# Minibinder variants against an HK97 gp10 family phage protein

The target was an HK97 gp10 family phage protein from Bacillota, possibly a single domain of it.

Target sequence: MGFEISYREHNEDTLESYLNGIVKDTEKTEKEMLTEAGNRVKEYIVESLNKHRRALAVRYKGRPAMADDVKVSVRTDKYGEKYARVSGGKKTGTLWHLVNDGNLYSQPTHFMDEAMNKLDDNIDDIWEEAER

Starting minibinder: MSRAERFLERLKSLSPDASAEEIYEGMEEISELMEEEKEAARETGSIRKIMAAFAAFRRILKVLQKLVESYKKRRRS

Predicted structure:
């Protein structure tokens, strides 16, 4: 005694239903993988910010560390394409340009540039593919 | 050429008159490819592989959508 294998019934309703299921599964998987990619970018940003952690804590007393306030989210652009966004949180996000670029009272850290340079080492093939 | 790219080329070569069975077979193959690529991307942690896999999946799904729409039009005429 074995098992039975039944053939799938094929019509336009079952085709459309099956395709819609695949589309939904693809969107779920895309979000999971973009979150993973975003977390990797976050790791580089946190690493770069931590190089400056003591100086930033002295400079910006009373605020949480920027390295502890980095957010990752998956969003959809106006064309329907998903992307990962890595940004500062509400508490410290407004500091990002000031800390990166410097001002009259502090030297630039270039933490965003440092993180992006490290990211480029890991995704330069993706950038080359995108430039086709 | 990746497995996904080879599959996309085969799918593009299907006639607009593709049978329901041919379309279903394509849908089953993309499901298998998605699981394989998801596992590979997680193990390597490569952002390039993640982005490339989703670009390929979106292209394949777009072709499958066209094949389904063509099939529906044939059945209505």
């Amino acid at each position: 005694m074995g098992f039975e294998i039944s053939y799938r019934e094929h019509n336009e309703d079952t085709l459309e239903s099956y395709l819609n299921g695949i589309v939904k599964d693809t969107e779920k998987t895309e979000k999971e993988m973009l979150t993973e990619a975003g977390n990797r970018v976050k790791e580089y940003i946190v690493e770069s910010l931590n190089k400056h952690r003591r100086a930033l804590a002295v400079r910006y007393k009373g605020r949480p560390a920027m390295a502890d306030d980095v957010k990752v989210s998956v969003r959809t652009d106006k064309y329907g394409e998903k992307y990962a966004r890595v940004s500062g949180g509400k508490k410290t996000g407004t500091l990002w340009h000031l800390v990166n670029d410097g001002n009259l009272y502090s030297q630039p850290t270039h933490f965003m540039d440092e993180a992006m340079n490290k990211l480029d080492d890991n995704i330069d093939d993706i950038w080359e593919e995108a430039e086709r | 050429m990746s497995r996904a790219e080879r599959f996309l080329e085969r799918l593009k070569s299907l006639s607009p008159d593709a049978s329901a069975e041919e379309i279903y077979e394509g849908m089953e193959e993309i499901s298998e490819l998605m699981e394989e690529e998801k596992e590979a991307a997680r193990e390597t942690g490569s952002i390039r592989k993640i982005m490339a896999a989703f670009a390929a999946f979106r292209r394949i799904l777009k072709v499958l959508q066209k094949l389904v729409e063509s099939y529906k039009k044939r059945r209505r005429s």

All structures and outcomes described here were computed, and none was measured experimentally.

## 1. S77A

S77A left computed binding essentially unchanged. Neither serine nor alanine made a lasting target contact from the binder's C-terminus, and the starting design remained the reference.

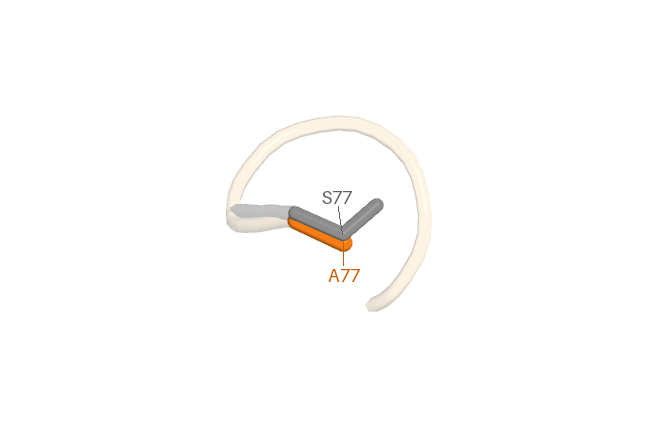
S77A, with the old side chain gray and the new one orange; target residues, blue in these close-ups, are too distant to appear. The close-ups each come from a single predicted structure, whose polar contacts are dashed; only those that persist from model to model count as bonds in the text.

## 2. I47W

I47W gave a predicted gain and became the reference. In binder helix 3, isoleucine had packed against target R40, L119 and I123. Tryptophan kept L119 and I123, exchanged R40 for M33, L34 and A37, and made a backbone hydrogen bond to target D120. The larger ring probably filled this hydrophobic patch more fully. Binder K38 also gained a salt bridge to target E131.

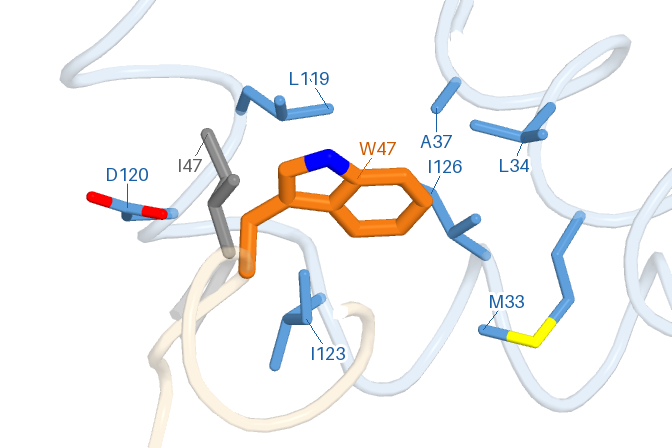
I47W with target M33, L34, A37, L119, D120, I123 and I126.

## 3. F54N

Computed binding fell sharply with F54N, which was discarded. The helix 3 phenylalanine had rested against target T26, T29, E30, M33 and W127. The variant could not be placed reliably, suggesting that a small polar amide was no substitute for this broad nonpolar contact.

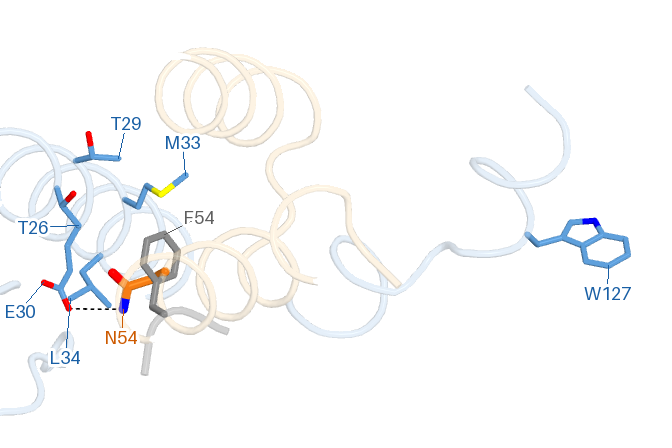
F54N with target T26, T29, E30, M33 and W127.

## 4. L64V

L64V produced a predicted loss and was not kept. Both side chains touched target L19 from helix 3, but nearby binder V68 lost its packing on target L15 and E16. The shorter valine may have supported this end of the interface less well.

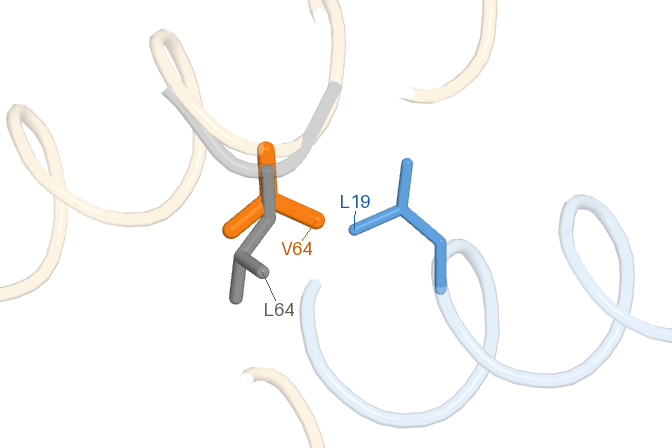
L64V beside target L19.

## 5. Y71Q

With Y71Q, computed binding went down, and the reference stood. Glutamine, late in helix 3, retained tyrosine's contacts with target E12 and L15 and added a hydrogen bond to E12. However, the pose shifted and binder K38 left target W127 and E131, which may have outweighed the new bond.

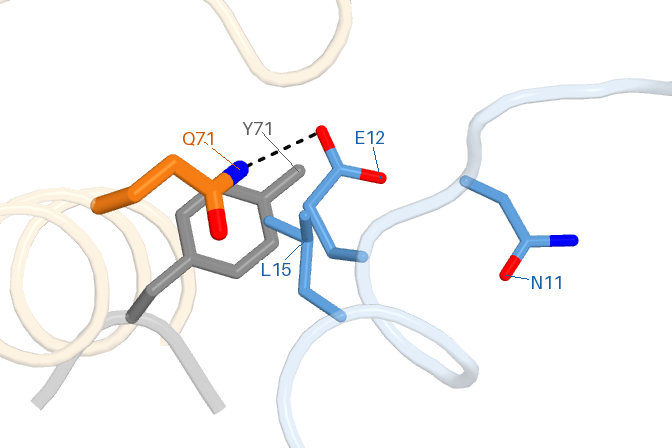
Y71Q with target N11, E12 and L15.

## 6. Y71L and R76L

Together, Y71L and R76L made no clear difference to predicted binding and were not adopted. Binder L71 touched target E12 but no longer L15, while position 76 made no persistent contact before or after. Set against Y71Q, this hinted that hydrophobic character mattered more at 71 than the ring itself, although the second mutation clouded the comparison.

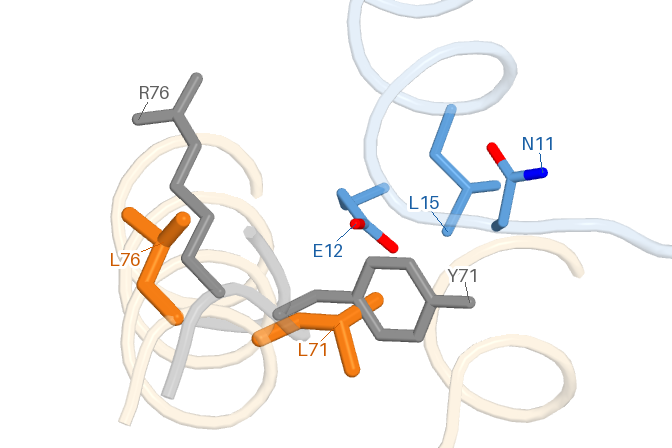
The Y71L and R76L variant with target N11, E12 and L15.

## 7. R58L

R58L brought a predicted loss and was dropped. The helix 3 arginine had formed a salt bridge with target E81; leucine instead packed against target T26, E27 and E30. A nonpolar side chain probably suited these acidic surroundings poorly, even though binder K62 picked up a salt bridge to target E27.

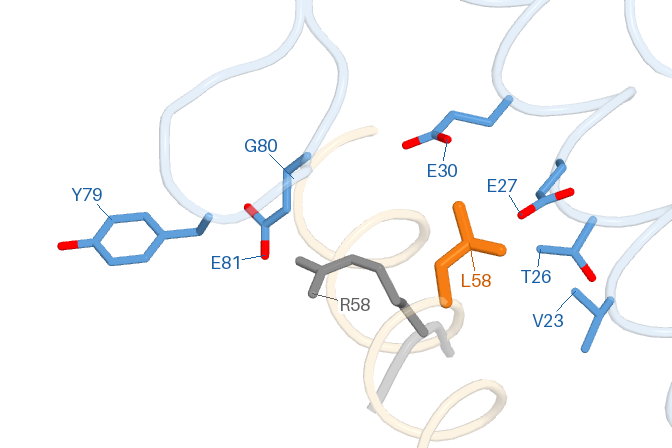
R58L with target T26, E27, E30 and E81.

## 8. S46T

S46T caused a large predicted loss and was set aside. Serine, in the binder loop before helix 3, had only grazed target D120 and I123, and the variant had no dependable pose. So light a contact did not explain the result; the branched threonine may have disturbed the loop or the placement of neighboring binder W47.

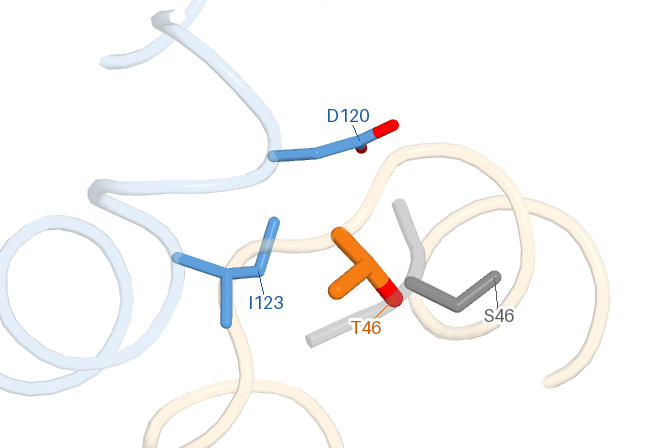
S46T, laid onto the earlier pose, with target D120 and I123.

## 9. M51Q

Computed binding held level with M51Q, so the reference stayed. The helix 3 methionine had touched target L34, whereas glutamine found no regular partner. That contact appeared dispensable.

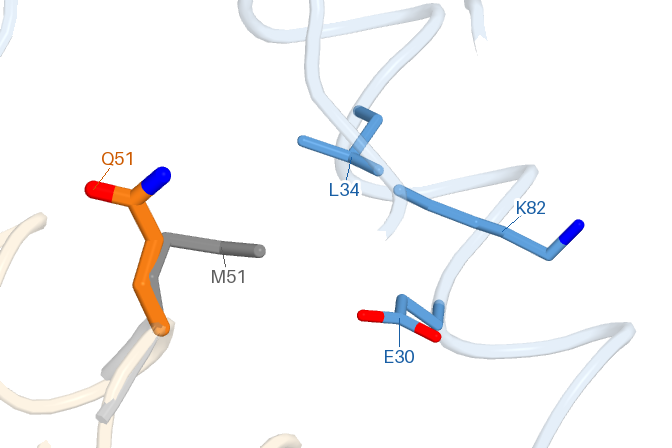
M51Q with target E30, L34 and K82.

## 10. I50E

I50E lowered computed binding and was not retained. Isoleucine had packed from helix 3 against target M33, I123 and W127. Glutamate held none of these contacts, the pose moved, and binder K38 lost its salt bridge to target E131. The cost of burying a charge among hydrophobic residues was a likely cause.

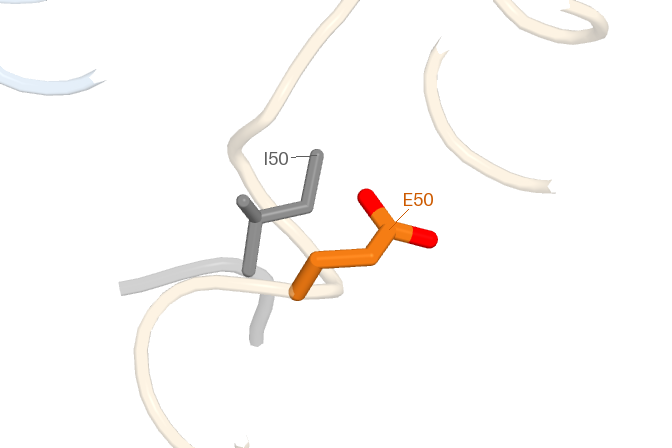
I50E, with no target residue near enough to be drawn.

## 11. A20P

A20P was neutral for predicted binding and was not carried forward. Alanine in helix 2 had packed on target L15, which proline only brushed. Proline is often tolerated in a helix's first turn, which may explain why it cost little.

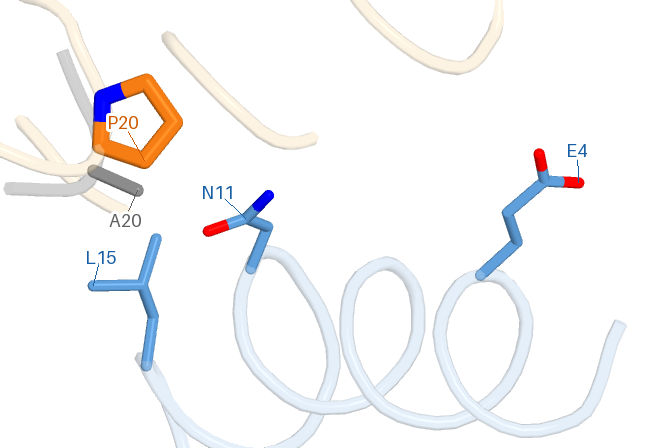
A20P with target E4, N11 and L15.

## 12. M27I

Computed binding went up with M27I, making this variant the reference. Methionine in helix 2 had reached target L15, Y18, L19 and I22; isoleucine kept just Y18 and L19, while binder E28 began packing on Y18. The narrower footprint did not readily explain the gain, though a less flexible side chain may have fitted better.

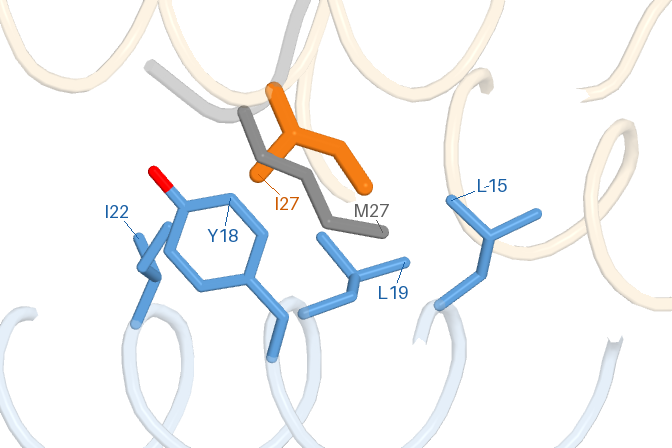
M27I with target L15, Y18, L19 and I22.

## 13. V68L

V68L yielded neither a predicted gain nor a loss, and valine was retained. In helix 3, leucine added target L15 to valine's contact with target E16, but binder I23 lost L15. The two changes may have offset each other.

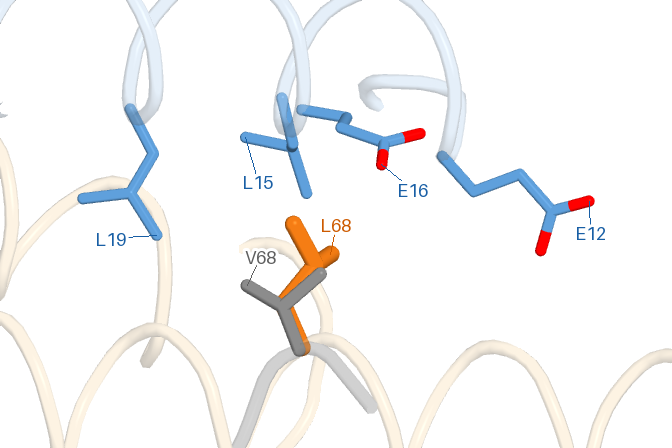
V68L with target E12, L15, E16 and L19.

## 14. R58K

R58K delivered a predicted gain and entered the reference. In the preceding reference, arginine had formed salt bridges with target E30 and E81. Lysine preserved both and also packed on E30, while binder F57 gained contact with target W127. Considered alongside R58L, this suggested that the site favored a positive charge, with the slimmer lysine perhaps fitting more easily.

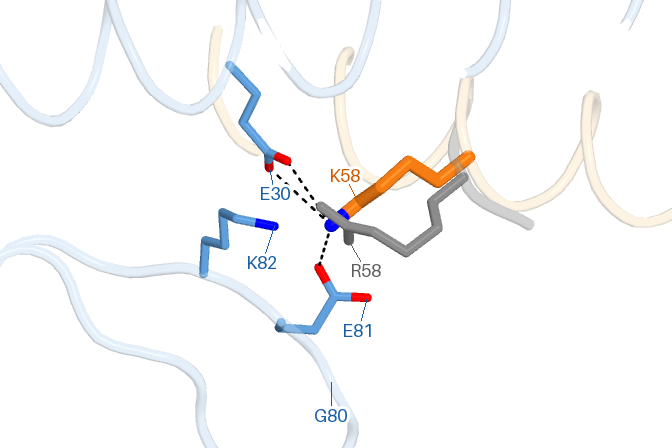
R58K with target E30, G80, E81 and K82.

## 15. S31L and M34K

The helix 2 pair S31L and M34K raised computed binding, and both were carried forward. Binder L31 packed on target I22, which serine had scarcely reached. At binder position 34, methionine's contact with target T26 gave way to lysine packing on target W127 and pairing with E131. Binder K38 also gained a salt bridge to target E128. Added hydrophobic contact and charge pairing were both plausible contributors, but their effects could not be separated.

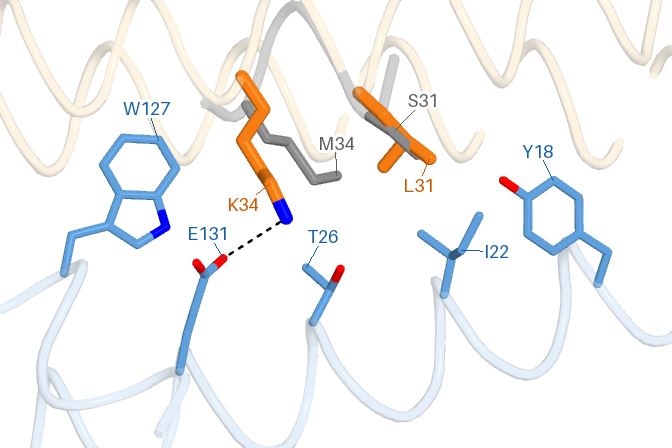
S31L and M34K with target Y18, I22, T26, W127 and E131.

## 16. E21Q and S77A

Predicted binding was about the same with E21Q and S77A, and neither was kept. Binder position 21 in helix 2 and the terminal position 77 lacked stable target contacts before and after. A new salt bridge between binder R76 and target E12 brought no evident benefit.

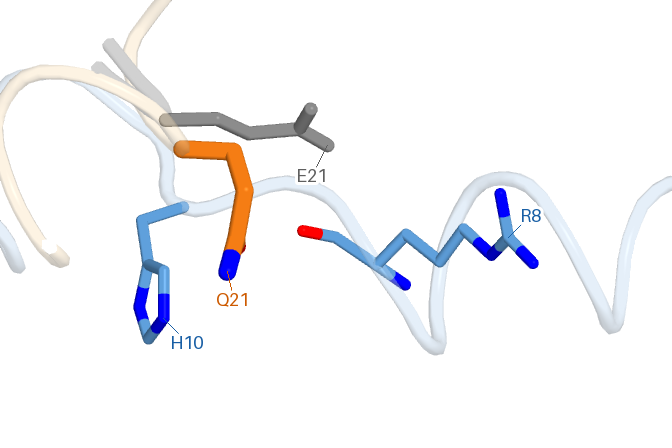
E21Q with target R8 and H10.

## 17. K34M and S46T

Combining K34M with S46T led to a large predicted loss, and both were rejected. Binder M34 returned to target T26, giving up lysine's contacts with W127 and E131, while binder T46 only skimmed target D124. Because S46T alone had already caused a large predicted loss, this variant did not establish the value of K34.

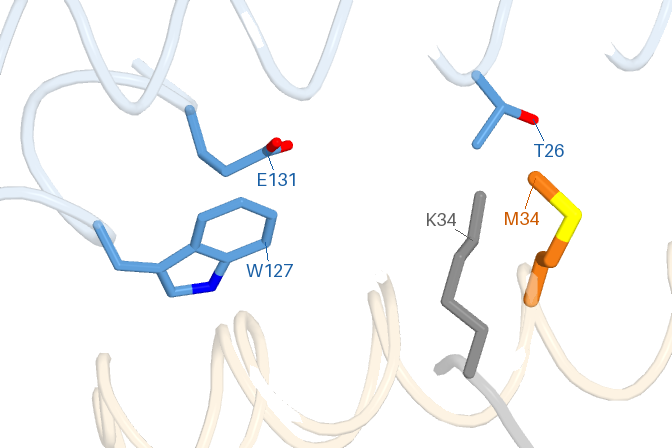
K34M with target T26, W127 and E131.

## Final design and target preferences

The best design was variant 15, carrying M27I, S31L, M34K, I47W and R58K. It showed a large predicted gain over the start, with a confidently modelled interface.

Final minibinder: MSRAERFLERLKSLSPDASAEEIYEGIEEILELKEEEKEAARETGSWRKIMAAFAAFKRILKVLQKLVESYKKRRRS

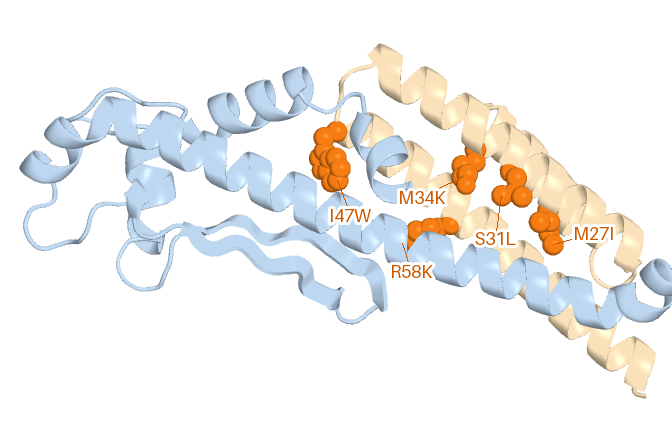
The final complex, with the target pale blue, the binder pale orange and side chains that differ from the start as orange spheres.

The predictions favored a hydrophobic core on binder helix 3: tryptophan at 47 against target M33, L34, A37, L119 and I123, isoleucine at 50 beside target I123 and I126, and phenylalanine at 54 between target T26, M33 and W127. Along the target's L15, Y18, L19 and I22 stripe, they favored isoleucine over methionine at binder 27 and leucine over valine at 64.

Positive side chains suited the acidic borders, particularly binder K58 between target E30 and E81. Binder K34 and K38 paired with target E131, although K34 was supported only jointly with L31, and K38 was never varied.

The models argued against asparagine at binder 54, glutamate at 50, leucine at 58, glutamine at 71 and threonine in place of S46. The substitutions tried at binder 20, 21, 51, 68, 76 and 77 made little predicted difference.